Side chains at the interface of a nanobody and an ArsR-type protein

The target was a bacterial protein containing an ArsR-type helix-turn-helix domain, and the sequence used may represent just one domain. The site spread across strands, helices and their connecting loops, and offered both nonpolar and charged side chains.

Target sequence: MIKSTAQQFPLSESQIALIARALADSRRFRILIQIGDSEQALPCAEVLKVHPVSAATVSHHTKELERAGLIATLREGKYASFMIQREVLHAYARQLMQI

Starting nanobody (VHH) sequence: AVQLQASGGGFVQPGGSLRLSCAASGFTFSNYLMGWFRQAPGKEREFVSAISLSGRFTYYADSVKGRFTISRDNSKNTVYLQMNSLRAEDTATYYCAAPKPGSGEGSSFQYWGQGTQVTVSS

Co-folded model of the target and the binder:
Amino acid sequence: MIKSTAQQFPLSESQIALIARALADSRRFRILIQIGDSEQALPCAEVLKVHPVSAATVSHHTKELERAGLIATLREGKYASFMIQREVLHAYARQLMQI
Amino acid sequence: AVQLQASGGGFVQPGGSLRLSCAASGFTFSNYLMGWFRQAPGKEREFVSAISLSGRFTYYADSVKGRFTISRDNSKNTVYLQMNSLRAEDTATYYCAAPKPGSGEGSSFQYWGQGTQVTVSS
């Protein structure tokens, strides 16, 4: 029997589907890129500075990214910050490369 | 069931050091970003530090940068917080936490354990 590779946690079929849906929107993908470029948890205010969309639109996009496991959201009071979960994104890409 | 248990707290004088540990079970630890949070009596819980699943990326609250160091050992399912140059303001119960994808209700960090008390007093 061939062992599963230990470098990647297996993504479930449902998480694969959530990631695919999250990445399909171009605005959301650009937001993910911004979060990934940050060396620190990226405040929601910084997302609003770059993207010409409402706070509600940013909230919707980041909720979709969080639901897919691509980011973690830190909330302290009314302020939100975002941390990319890069290894989840890399696991998804690796699974695509195996098709 | 997910279990997270912080330990290593204690009493220390200002300027002192402590190392906290958080043992994790009930999930595949190496698949999760891990965080440290703290809560002083009468205050809201606040973020302290987080570390990515590989340990390659770390995050710190401004109040602890340069004094605290987060690390993890995936072979032992454990995350650590080295706390140096402790101040009275660091007195709190410290908790480790893990995210739960799809929470939708504010913070991703939804799995919490019992905390460990850190008291910094002269």

All structures and outcomes described here are predictions from a structural model, plausible but not verified by experiment. Residues are numbered sequentially along each chain, not by an antibody scheme. Each step mutated the parent sequence, meaning the best binder up to that point.

The first step changed Ser108 to Asp in the binder's CDR3 loop, and predicted binding ended up far worse. The serine had hydrogen-bonded to the target's Glu66 and Thr73 backbone, resting against both residues and Ala72. With aspartate, the binder could not be placed reliably. A negative charge so close to the target's Glu66 was a plausible cause, as was the extra bulk.

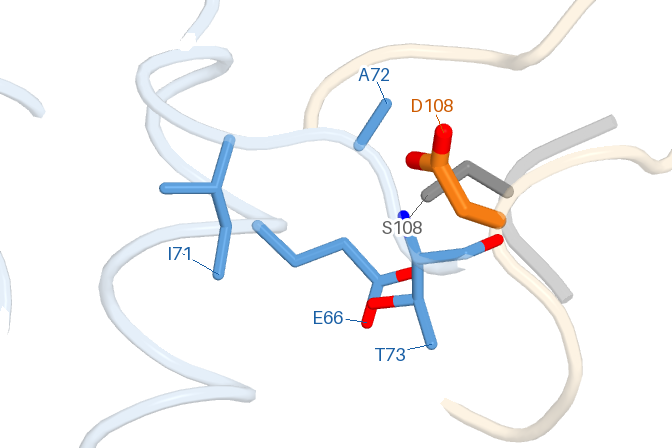
Ser108 to Asp, with the old side chain in gray, the new one in orange, and target Glu66, Ile71, Ala72 and Thr73 in blue. Here and below, any dashes link polar atoms that lie close in one sampled model; the text counts only contacts that most of the models share.

Pairing Ser52 to Arg in CDR2 with Gly102 to Asn in CDR3 was likely a setback. Ser52 had only grazed the target's Glu87, and Gly102 the target's Glu66 and Arg67. Arginine near a glutamate can form a salt bridge, but no dependable structure emerged to show one, and the loss could not be assigned to either mutation.

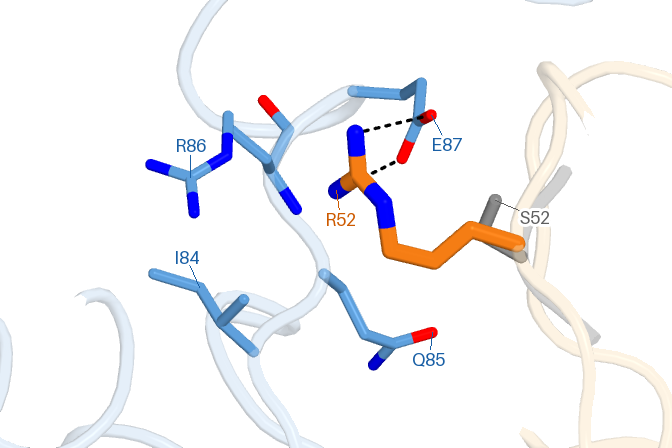
Ser52 to Arg, beside target Ile84, Gln85, Arg86 and Glu87.

For Gly106 to Pro in CDR3, the model expected binding to fall. The glycine had made only glancing contact with the target's Thr73 and Arg75, and the variant's placement was uncertain. Proline restricts the backbone, so it may have excluded a shape that this version of the loop needed.

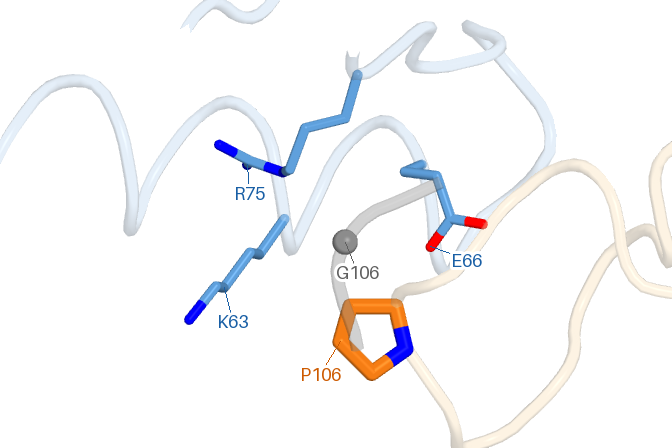
Gly106 to Pro, laid onto the parent's pose, with target Lys63, Glu66 and Arg75.

As for Phe57 to Trp in CDR2, the nanobody was predicted to bind better. Phenylalanine had leaned on the target's Arg86 alone, whereas tryptophan also covered Glu87 and His90 in the same helix. The broader ring probably buried more surface, outweighing the loss of packing between the binder's Ser108 and the target's Glu66. Trp57 entered the parent sequence.

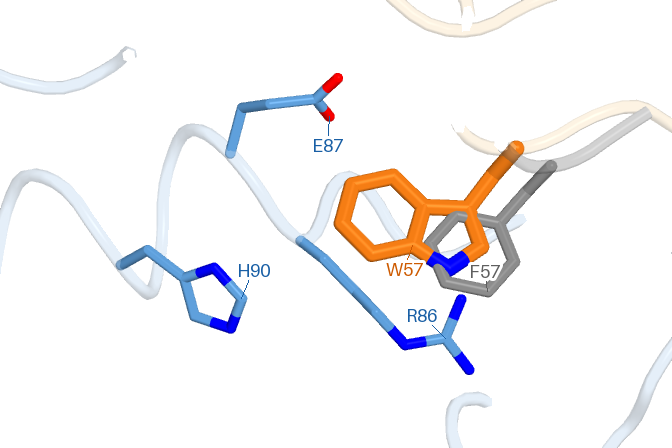
Phe57 to Trp, with target Arg86, Glu87 and His90.

Changing Gly104 to Leu in CDR3 was likely detrimental. Glycine had lain at the fringe of the target's Lys63 and Glu66, and leucine merely brushed Glu66, while the binder's Ser103 lost its hydrogen bond to that glutamate. The larger side chain seemed to disturb the loop without finding a surface to cover.

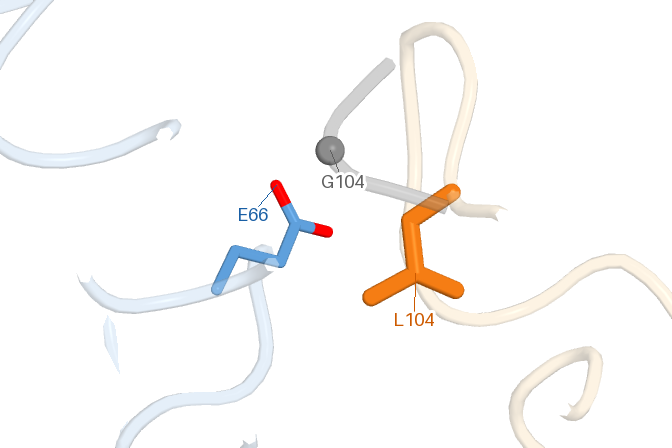
Gly104 to Leu near target Glu66, with the parent laid onto the variant's pose.

For Tyr59 to Asn in CDR2, the model expected binding to fall sharply. The tyrosine had lain against the target's Gln40, Ala41 and Met83 and hydrogen-bonded to its Ile84 backbone. The variant gave no trustworthy complex. Asparagine can form hydrogen bonds too, but it presumably lacked the reach and broad face of the ring.

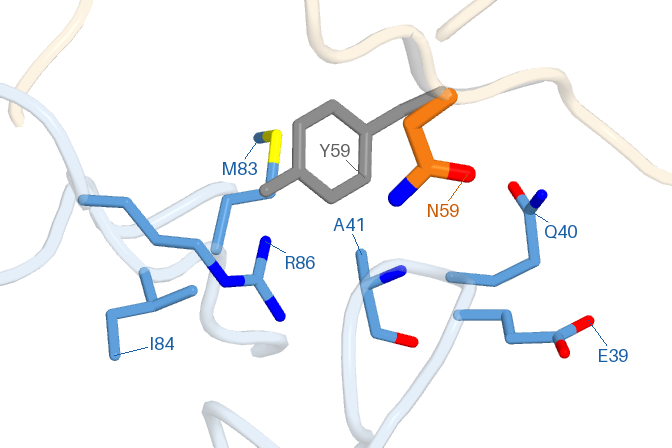
Tyr59 to Asn, laid onto the parent's pose, with target Gln40, Ala41, Met83 and Ile84.

With Ser54 to Arg in CDR2, predicted binding ended up worse. Serine had hydrogen-bonded to the target's Glu87 through both side chain and backbone. Arginine kept the backbone bond and the packing, but traded the side-chain bond for one to the backbone of the target's Ala6. It also approached the target's Arg94, so repulsion may have added to the cost.

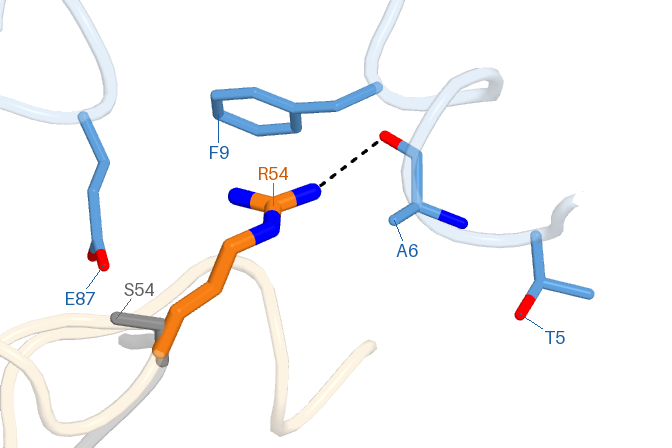
Ser54 to Arg, with target Thr5, Ala6, Phe9 and Glu87.

Ser108 to Leu was likely a major setback. Leucine had no hydroxyl to continue the serine's hydrogen bonding around the target's Glu66 and Thr73, and the model could not settle on a binding mode. Since a charged and a nonpolar replacement had both fared badly, this position appeared to suit a small, neutral, polar residue.

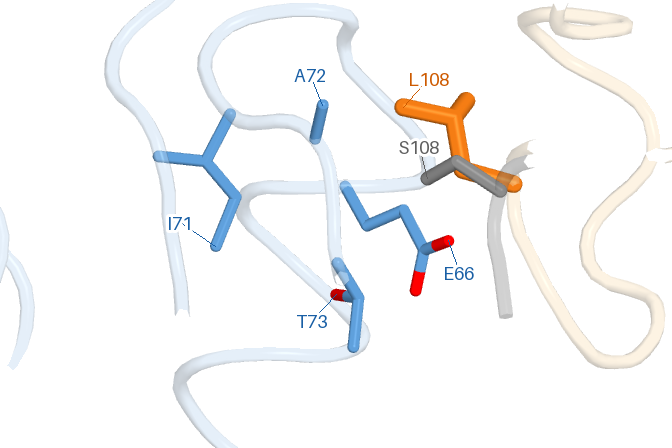
Ser108 to Leu, with target Glu66, Ile71, Ala72 and Thr73.

For Leu53 to Lys together with Tyr59 to Leu, both in CDR2, the model expected a steep drop in binding. Leu53 had rested on the target's Phe9 and Glu87, while Tyr59 had supplied ring packing and the bond to the target's Ile84. No reliable arrangement was found for the variant. Losing the tyrosine might have been enough, but the lysine's share was unknown.

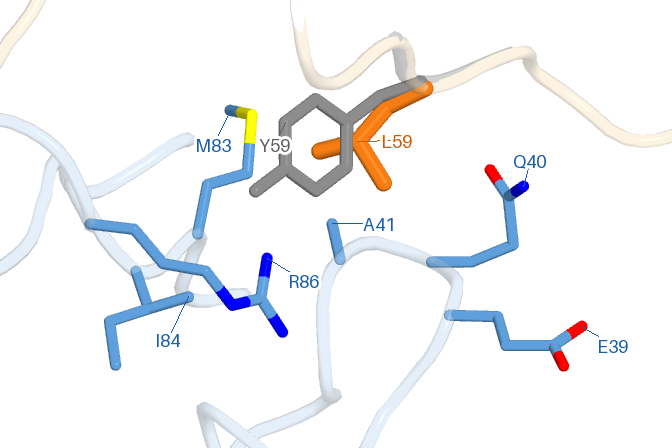
Tyr59 to Leu, laid onto the parent's pose, with target Gln40, Ala41, Met83 and Ile84.

As for Pro99 to Tyr in CDR3, the nanobody was predicted to bind far better. Proline had made no lasting contact. Tyrosine packed against the target's Glu66 and Ala72 and hydrogen-bonded to Glu66 and the Thr73 backbone, suggesting that a ring with a polar tip suited this strand and its neighboring helix.

The rest of the loop adjusted. The binder's Pro101 settled against the target's Gly69, Gln85 and Val88. The binder's Ser103 and Ser108 gave up their hydrogen bonds to the target's Glu66, and Ser108 also its packing against the target's Ala72. Tyr99 joined Trp57 in the parent sequence.

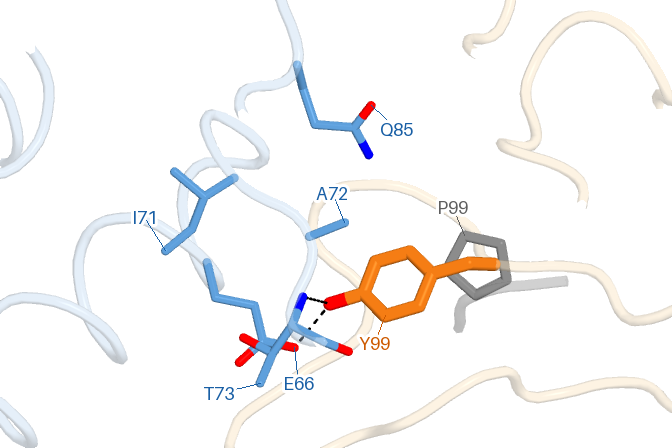
Pro99 to Tyr, with target Glu66, Ile71, Ala72, Thr73 and Gln85.

Combining Ser103 to Arg with Gly106 to Pro was likely an improvement. Ser103 had by then no steady partner, whereas arginine lay against the target's Gln15, and the backbones of binder residues Arg103 and Gly104 both hydrogen-bonded to the backbone of the target's Arg67. Pro106 lost the glycine's backbone bond to the target's Arg75 and only skimmed its Glu66 and Arg67, and the binder's Pro101 lost its recent packing.

Both mutations were carried forward. Proline alone had been unfavorable earlier, but in a different parent sequence, so the gain could be credited only to the pair, perhaps through a reshaped loop.

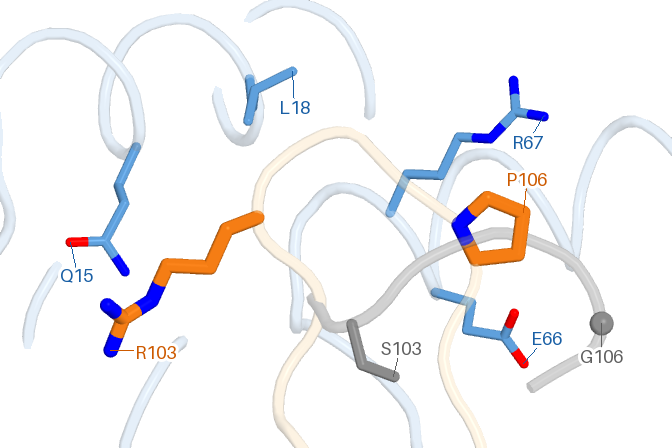
Ser103 to Arg and Gly106 to Pro near target Gln15, Leu18, Glu66 and Arg67, with the parent laid onto the variant's pose.

For Tyr59 to Phe with Tyr99 to Asn, the model expected binding to fall a long way. Phe59 still met the target's Gln40 and Met83 but, lacking a hydroxyl, lost the bond to its Ile84 backbone. Asn99 exchanged the tyrosine's contacts with the target's Ala72 and Thr73 for a hydrogen bond to its Gln85. New packing of binder Ala50 against target Met83, and binder Pro101 against target Val88, did not compensate. Either mutation, or both, could have been responsible.

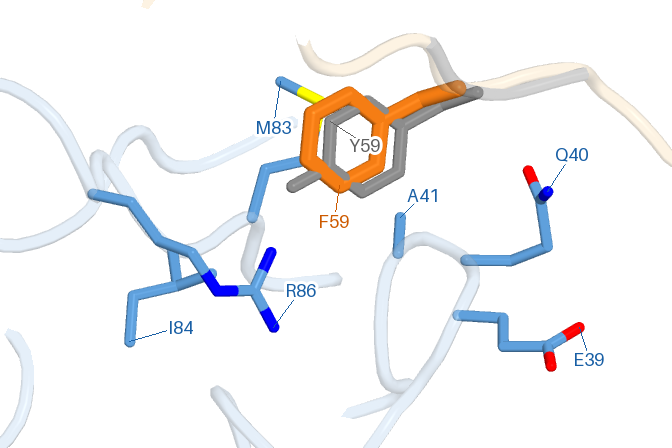
Tyr59 to Phe, with target Gln40, Ala41, Met83 and Ile84.

With Tyr59 to Met alone, predicted binding ended up far worse. The tyrosine had engaged the target's Gln40, Met83 and Ile84, and without it the model found no convincing complex. Methionine is long and nonpolar but has neither a flat ring nor a hydroxyl, which suggested that hydrophobic bulk was not enough here.

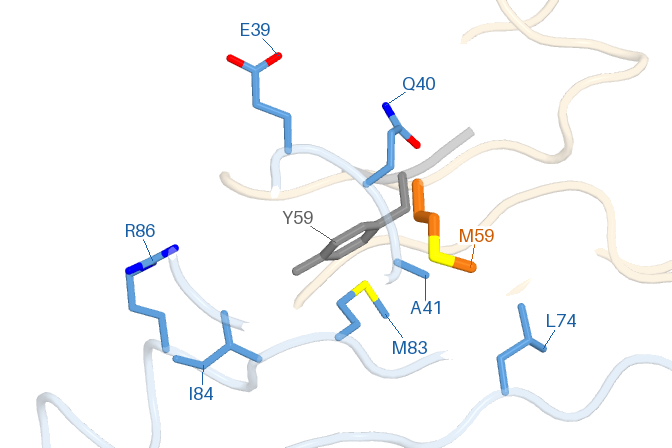
Tyr59 to Met, with target Gln40, Leu74, Met83 and Ile84.

Tyr99 to Trp was likely a large step backward. Like tyrosine, tryptophan met the target's Ala72 and hydrogen-bonded to its Thr73 backbone, although some packing shifted from the target's Thr73 to Met83. These modest differences did not explain so large a loss.

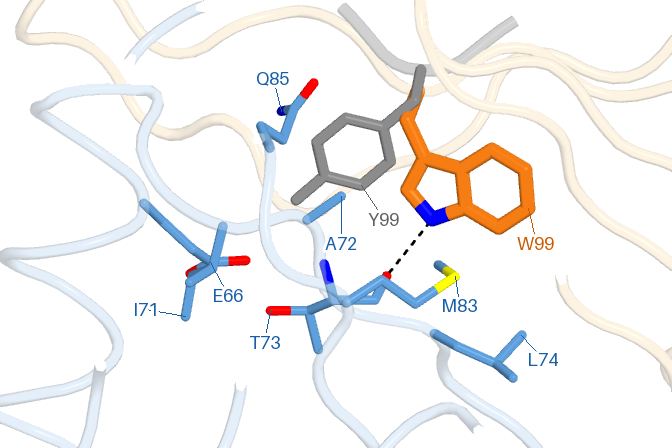
Tyr99 to Trp, with target Glu66, Ala72, Thr73 and Met83.

For Gly104 to Ser, the model expected binding to weaken. Serine made no persistent contact, and the backbone bonds from binder positions 103 and 104 to the target's Arg67 both disappeared, although the binder's Ser107 gained packing against the target's Glu66. Together with the leucine result, this suggested that the loop relied on glycine's backbone freedom.

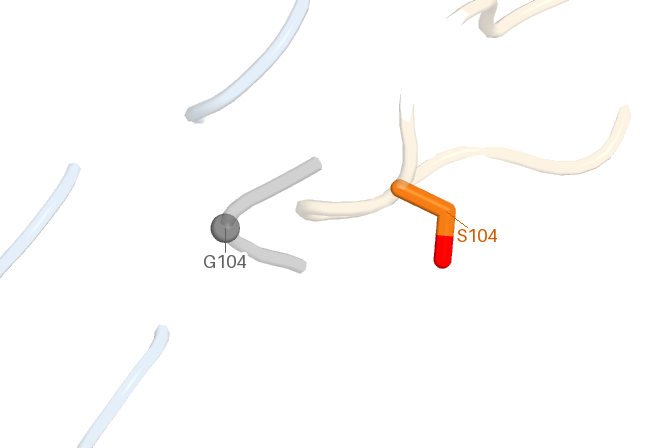
Gly104 to Ser, with the parent laid onto the variant's pose and no target residue near enough to draw.

As for Ser107 to Asp in CDR3, the nanobody was predicted to bind worse. Serine had scarcely reached the target's Glu66, whereas aspartate formed a salt bridge with its Arg75. The binder's Tyr99 and Pro101 also gained packing, against the target's Glu66 and Val88 respectively. Yet both backbone bonds to the target's Arg67 were lost, so the new charge pair may have drawn the loop out of a better arrangement.

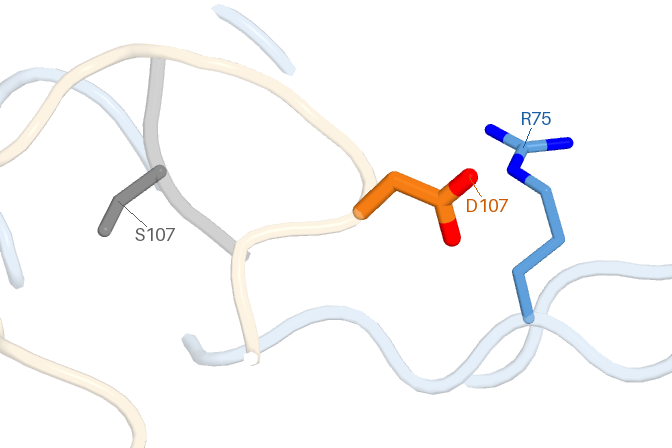
Ser107 to Asp near target Arg75, with the parent laid onto the variant's pose.

The best design overall carried Phe57 to Trp, Pro99 to Tyr, Ser103 to Arg and Gly106 to Pro. It was predicted to bind far better than the starting nanobody, and its interface was modelled with confidence.

Final sequence: AVQLQASGGGFVQPGGSLRLSCAASGFTFSNYLMGWFRQAPGKEREFVSAISLSGRWTYYADSVKGRFTISRDNSKNTVYLQMNSLRAEDTATYYCAAYKPGRGEPSSFQYWGQGTQVTVSS

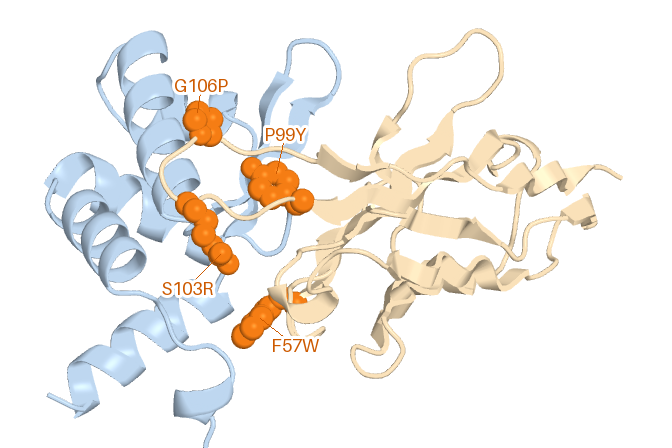
The whole final complex, with the target in pale blue, the binder in pale orange and the side chains that differ from the start as orange spheres.

Against this target, the predictions favored tyrosines at binder positions 59 and 99, each combining ring packing with a hydrogen bond to the target's backbone, at Ile84 and Thr73 respectively. They also favored a broad tryptophan at 57 over the target's Arg86, Glu87 and His90, and a small hydroxyl side chain at 54, which joined Ser52 and the Leu53 backbone in holding the target's Glu87. In CDR3 they preferred Arg103 with Pro106, a glycine at 104 against the target's Arg67 backbone, and serine at 108, although that position was varied only before Tyr99 arrived. The framework's Phe37 and Phe47 covered the target's Leu74, and the binder's Phe109 covered the target's Met83, but none of these was varied.

The predictions argued against replacing either tyrosine, even with a larger ring at 99, against bulk or negative charge at 108, and against arginine at 54. They also disfavored adding a side chain at 104, or gaining a salt bridge at 107 at the expense of the loop's backbone hydrogen bonds.